A proline flanked by two tyrosines marks this site on a cupin domain-containing protein from Pseudomonas. The binder is a 65-residue miniprotein that lays two helices across the surrounding loops and strands.

Target sequence: MFPLKLDHDFGELTSYGCVSNLGAALVAGSPEASGKAIFGSPGDPVFVGLFGCTTGKFRVTYPYSEHGTVLRGQATLTDEASGQKVSYGPGDSWFVEAGKVVLWEIDTATFVKQYLAITAVD

Starting binder: LSEEERKLLKRMIREVQRKYMELMARLAQKMAKGDISEEEEEKFREKFEELMELIRELVEELKKQ

Here is the predicted structure of the unmutated complex.
Amino acid sequence: MFPLKLDHDFGELTSYGCVSNLGAALVAGSPEASGKAIFGSPGDPVFVGLFGCTTGKFRVTYPYSEHGTVLRGQATLTDEASGQKVSYGPGDSWFVEAGKVVLWEIDTATFVKQYLAITAVD
Amino acid sequence: LSEEERKLLKRMIREVQRKYMELMARLAQKMAKGDISEEEEEKFREKFEELMELIRELVEELKKQ
Repeated sequence: MFPLKLDHDFGELTSYGCVSNLGAALVAGSPEASGKAIFGSPGDPVFVGLFGCTTGKFRVTYPYSEHGTVLRGQATLTDEASGQKVSYGPGDSWFVEAGKVVLWEIDTATFVKQYLAITAVD
Repeated sequence: LSEEERKLLKRMIREVQRKYMELMARLAQKMAKGDISEEEEEKFREKFEELMELIRELVEELKKQ
């Protein structure tokens, strides 16, 4: 069992540098991305991780389907195909399918999400 | 799409997703060691962008039914 409580100390996250290093398209600011693996290995059908990010705005073409939950901070996500725009704070969750284009706005100085990444299987 | 074509697309998507996640792990290791140049960072960005675009294209094809 891997508890992920809102008040839990997750330790340090490993920096990825600017979020554009992960293929996201920068829109505003200089958001710095970081992460930590919780469960699974790269390429497993199910992977659970933490993702941290600083203030900024960037566009993501999702490389996998994701169920995510905010642990710290605030973010606003826009589904660019539909125009649906929703703000998320600690304890709020979303689901996004692989291939969707989402505009991410990190509204606070720091932000941390937990995510479940789902890959296609036979 | 035939059932065989659908199965092939799903395998291709899984393989590209695996490569994306492996590339994330490799980037994290290089960043943690401070062993990355600006030229290397740009190459990571380009590869991630290619993989994201390929995923999008394959998913679009799978959804055409």

All structures and outcomes here come from computation, and none has been confirmed by experiment. Each trial alters the parent, the best design up to that point, and is compared with it. Swaps are always in the binder.

Provided glutamine stands in place of Met52 and asparagine in place of Ile55, the binder's predicted hold on the target loosens sharply. In the parent, these second-helix residues rest on target Gly23 and Pro63, respectively. The variant has no reliable pose, and the loss cannot be assigned to either swap alone.

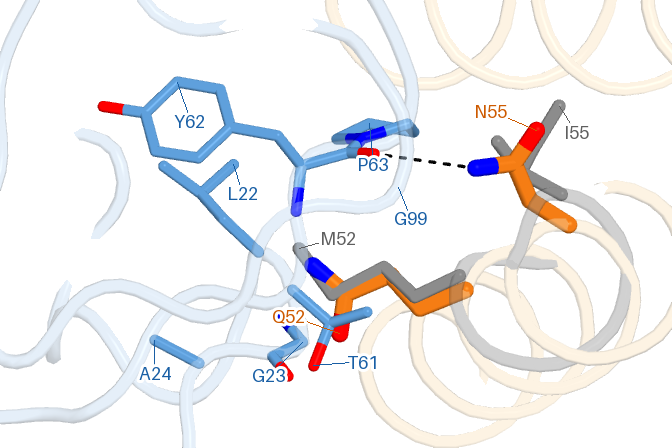
Glutamine in place of Met52 and asparagine in place of Ile55 near target Gly23 and Pro63, with old side chains gray, new ones orange and target residues blue. These views use one predicted model apiece and draw its polar contacts as dashes; some don't hold up in repeat predictions, and the text doesn't count them.

If serine alone is put in place of Met52, the target is expected to find the binder a tighter partner. The contact moves from target Gly23 to Thr61, while binder Ala28 leaves target Tyr16. A small side chain may fit more easily beside the threonine. This design becomes the parent.

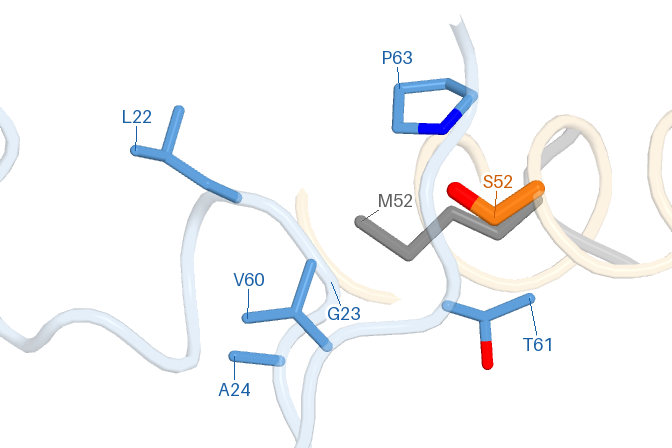
Serine in place of Met52, with target Gly23, Thr61 and Pro63.

With leucine in place of Arg56, the complex is predicted to form much less readily. Arginine lies against target Thr61 and Gly99, whereas leucine keeps only Gly99. A branched hydrocarbon may be a poor match for this partly polar patch.

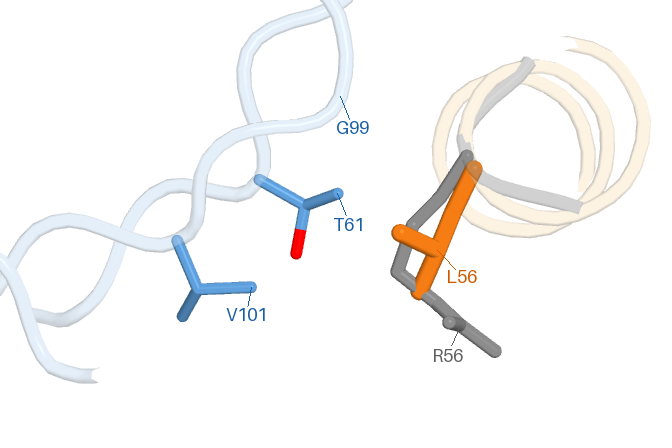
Leucine in place of Arg56, with target Thr61 and Gly99.

Histidine in place of Arg56 is predicted to leave affinity about level with the parent's. The ring meets target Thr61 and hydrogen-bonds to the Gly99 backbone, suggesting that arginine's length and full charge are dispensable. The parent stays.

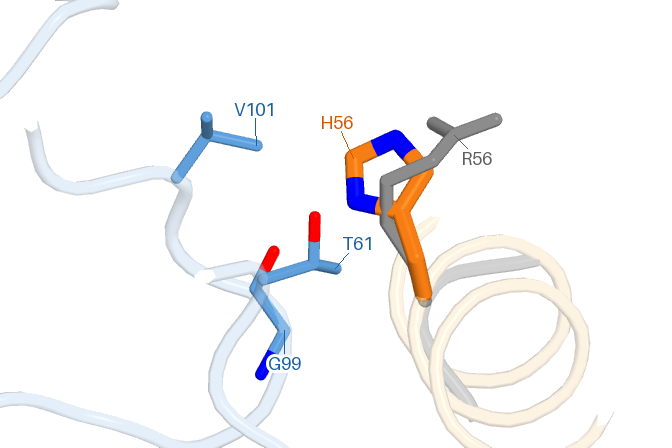
Histidine in place of Arg56, with target Thr61 and Gly99.

If threonine goes in place of Met21, the binder is expected to bind worse. From the first helix, methionine spans target Pro42, Phe47 and Tyr64. Threonine keeps Tyr64 and hydrogen-bonds to the Gly43 backbone, while binder Ala25 picks up Pro42. These gains apparently cannot replace a long, flexible side chain lying among nonpolar rings.

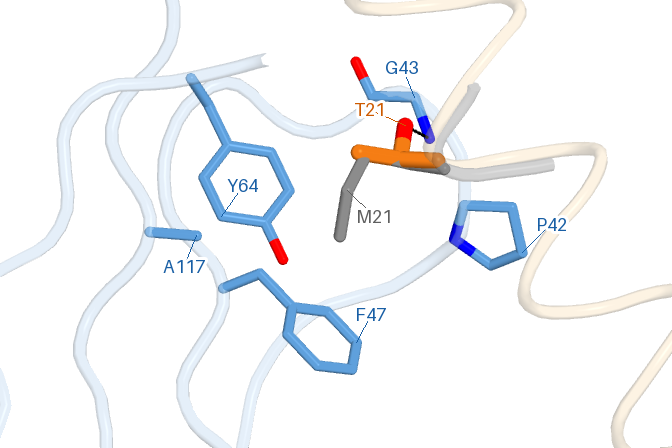
Threonine in place of Met21, with target Pro42, Gly43, Phe47 and Tyr64.

Provided valine is present in place of Gln17, the modelled hold weakens greatly. Glutamine hydrogen-bonds to the backbone of target Pro63 and leans on Thr119. Valine, short and unable to make that bond, only grazes this region. Other contacts shift as well, including the loss of binder Tyr20 against target Tyr64.

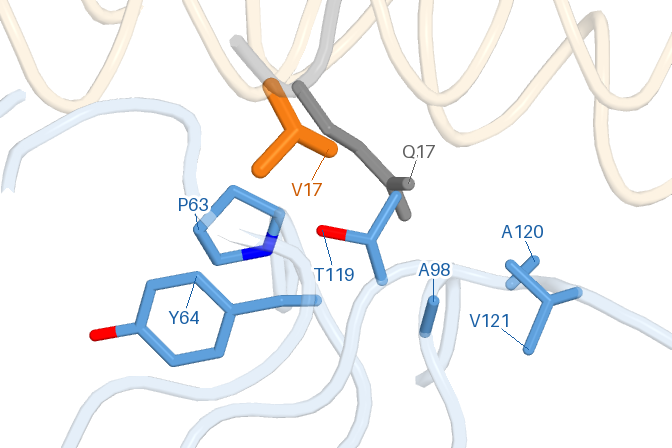
Valine in place of Gln17, with target Pro63, Tyr64 and Thr119.

If methionine is built in place of Gln17, the target is expected to find the binder a looser partner. Methionine reaches target Tyr64 and Thr119 but lacks the bond to Pro63. Its smaller penalty than valine's suggests that length helps and that the amide adds something more.

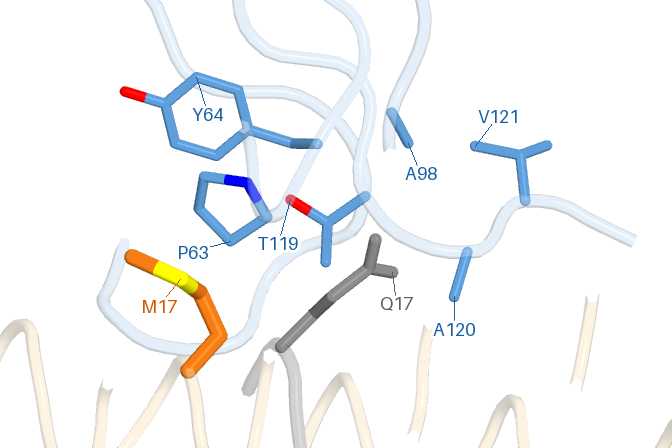
Methionine in place of Gln17, with target Pro63, Tyr64 and Thr119.

With aspartate in place of Gln29 and alanine in place of Arg56, the complex is predicted to form more readily. Position 29 has no consistent target contact before or after, and alanine merely brushes target Thr61 and Gly99. The contacts do not explain the gain, and neither swap can take the credit alone. Both pass into the new parent. Leucine's earlier penalty now seems unlikely to reflect only the lost Thr61 contact.

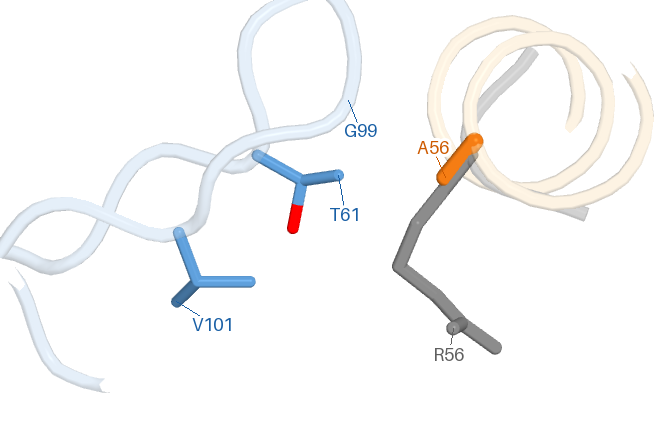
Alanine in place of Arg56, with target Thr61 and Gly99.

Tyrosine in place of Glu41 is predicted to reduce affinity severely. From the second helix, the parent's glutamate touches and hydrogen-bonds to target Asn21. The variant yields no trustworthy pose, so crowding by the larger ring is only a possibility.

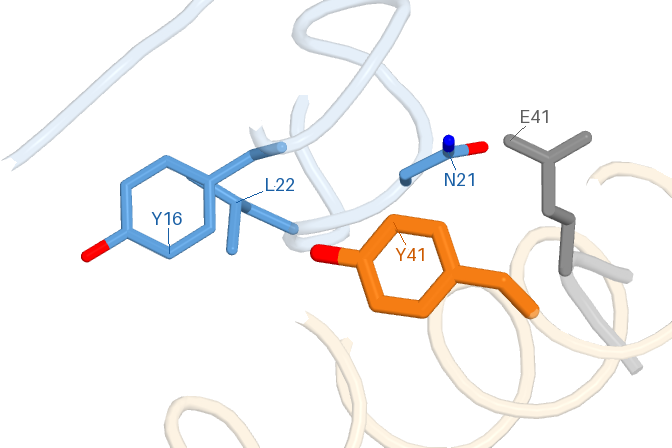
Tyrosine in place of Glu41, laid onto the parent's pose, with target Tyr16, Asn21 and Leu22.

If glycine is used in place of Ser52, the binder is expected to bind less well. The contact with target Thr61 fades, and binder Tyr20 loses target Tyr64, although binder Ala28 regains target Tyr16. Position 52 seems to favor a small side chain over none, perhaps partly because glycine destabilizes helices.

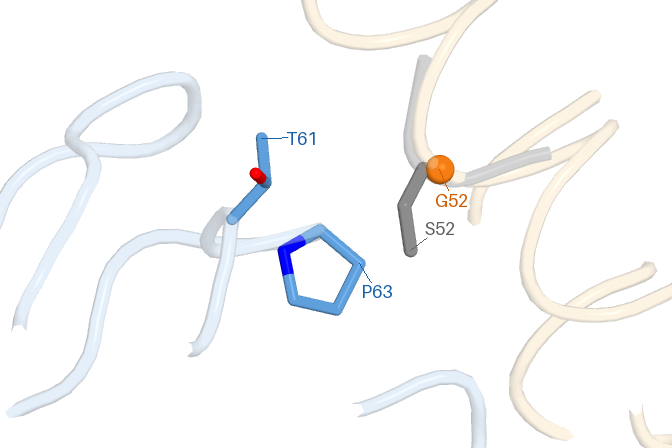
Glycine in place of Ser52, with target Thr61 and Pro63.

Provided glycine sits in place of Ile55, the predicted hold slackens drastically. Isoleucine covers target Pro63, while glycine makes no lasting contact. The first helix gains contacts with target Tyr16 and Tyr64, but these apparently cannot offset the missing nonpolar packing against the proline ring.

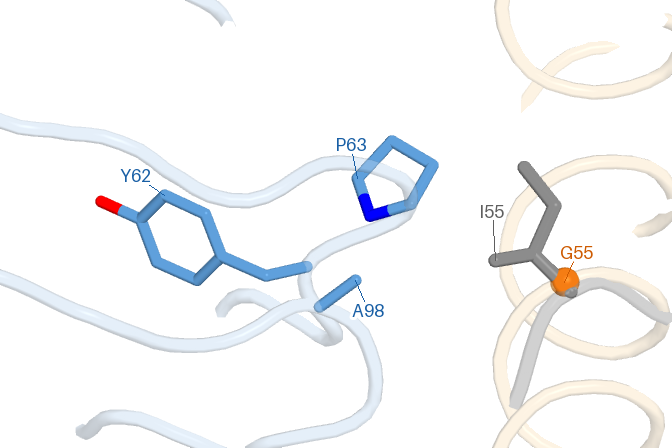
Glycine in place of Ile55, with target Tyr62, Pro63 and Ala98.

If valine is introduced in place of Arg14, the target is expected to find the binder a weaker partner. Both residues touch target Ala120, but only arginine hydrogen-bonds to the Gly43 backbone in this comparison. Binder Ile13 also loses Ala120. A long polar side chain may be better at bridging these target loops.

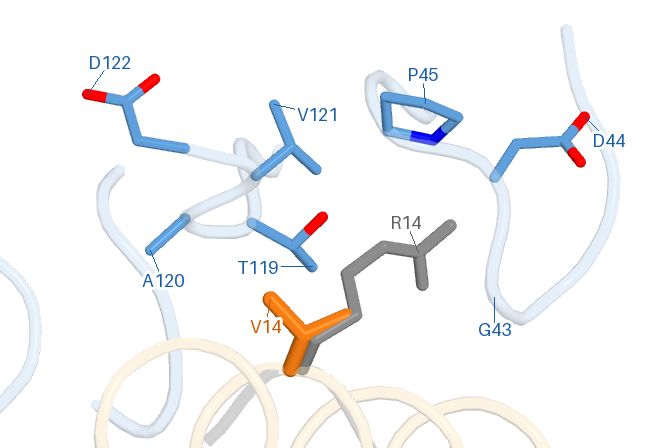
Valine in place of Arg14, with target Gly43, Ala120 and Asp122.

With leucine in place of Tyr20, the complex is predicted to form far less readily. Tyrosine lies against target Pro63 and Tyr64 and hydrogen-bonds to the Leu22 backbone. Leucine retains only Pro63, probably because it lacks the ring's breadth and the hydroxyl's reach.

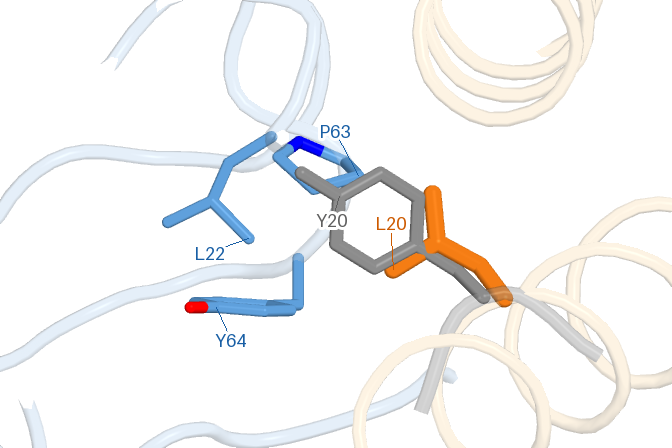
Leucine in place of Tyr20, with target Leu22, Pro63 and Tyr64.

Glutamine in place of Ile55 is predicted to lower affinity. It still touches target Pro63 and adds a hydrogen bond to its backbone. Meanwhile, binder Gln17 gives up its own bond to Pro63 and turns to target Thr119 and Tyr64. The glutamines may compete for the same backbone, whereas isoleucine covers the proline and leaves that bond to Gln17.

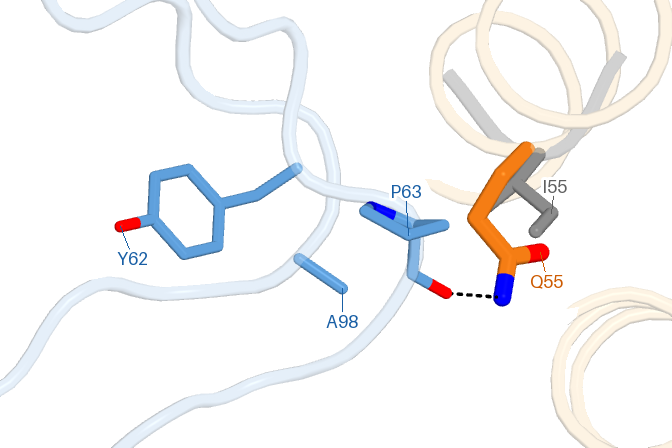
Glutamine in place of Ile55, with target Tyr62, Pro63 and Ala98.

If tyrosine goes in place of Leu27, the binder is expected to bind much better. Leucine touches only target Tyr16. Tyrosine lies against both Tyr16 and Leu22 and hydrogen-bonds to Asn21 and the Tyr16 backbone, so its polar-tipped ring seems well suited to this mixed surface. Binder Met24 gains target Leu22, and binder Ala28 gains target Tyr16. Binder Glu41 lets go of Asn21 and Tyr20 loses its bond to Leu22, suggesting that neither bond is essential. This design becomes the parent.

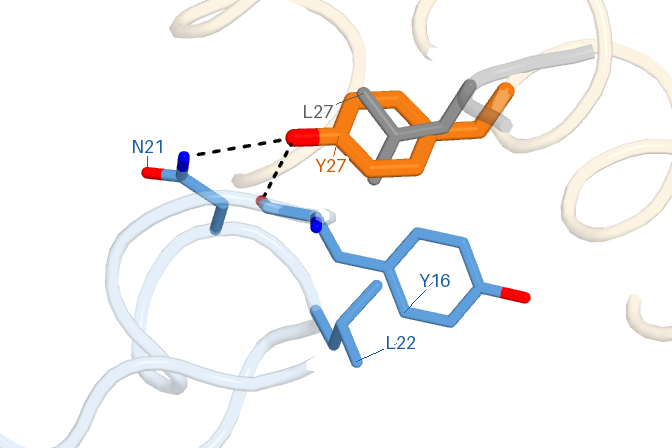
Tyrosine in place of Leu27, with target Tyr16, Asn21 and Leu22.

Provided leucine is present in place of Ala28, the modelled hold loosens. Either residue touches target Tyr16, but with leucine, binder Met31 loses target Ser15. The extra bulk may nudge the end of the helix away. The parent is kept.

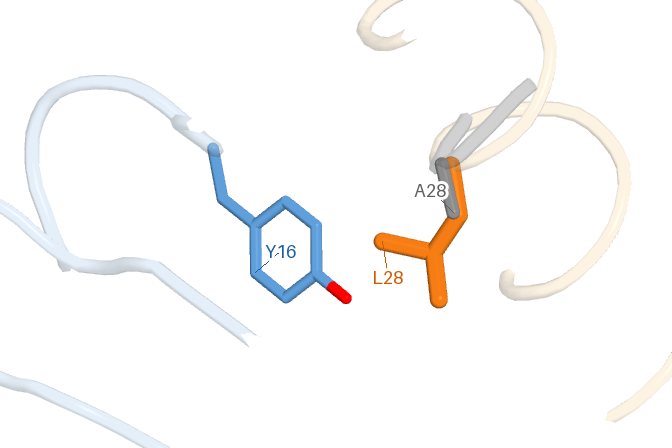
Leucine in place of Ala28, with target Tyr16.

The best design overall carries tyrosine in place of Leu27, aspartate in place of Gln29, serine in place of Met52 and alanine in place of Arg56. Its interface is modelled with confidence, and it is predicted to bind far better than the starting binder.

Final binder: LSEEERKLLKRMIREVQRKYMELMARYADKMAKGDISEEEEEKFREKFEELSELIAELVEELKKQ

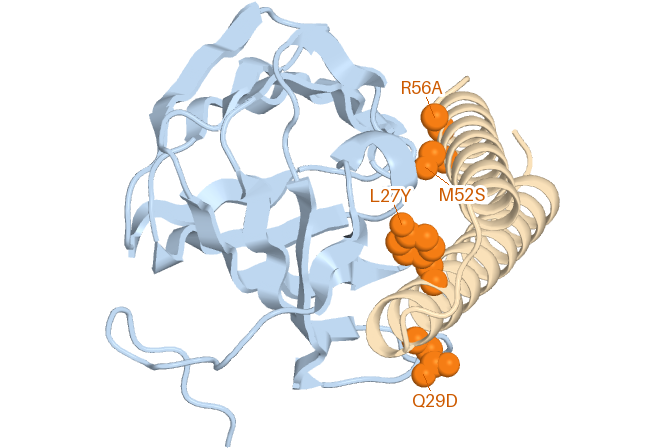
The final complex, with the target pale blue, the binder pale orange and side chains that differ from the start shown as orange spheres.

Around target Pro63 and Tyr64, the predictions favor a binder with an amide at position 17 to bond to the backbone, tyrosine at 20 and nonpolar isoleucine at 55. They favor methionine at 21 to reach target Pro42 and Phe47, and arginine over valine at 14, beside target Ala120. Toward target Tyr16, Asn21 and Leu22, they favor tyrosine at 27, which offers both packing and hydrogen bonds, with a small alanine next to it at 28.

Near target Thr61 and Gly99, the predictions favor serine at binder position 52. Position 56 accepts arginine or histidine, and alanine is favored when paired with aspartate at 29. They weigh against glycine at 52 or 55, glutamine at 55, leucine at 28 or 56, tyrosine at 41, and shorter side chains at 17, 20 or 21, even when the swap brings a new hydrogen bond.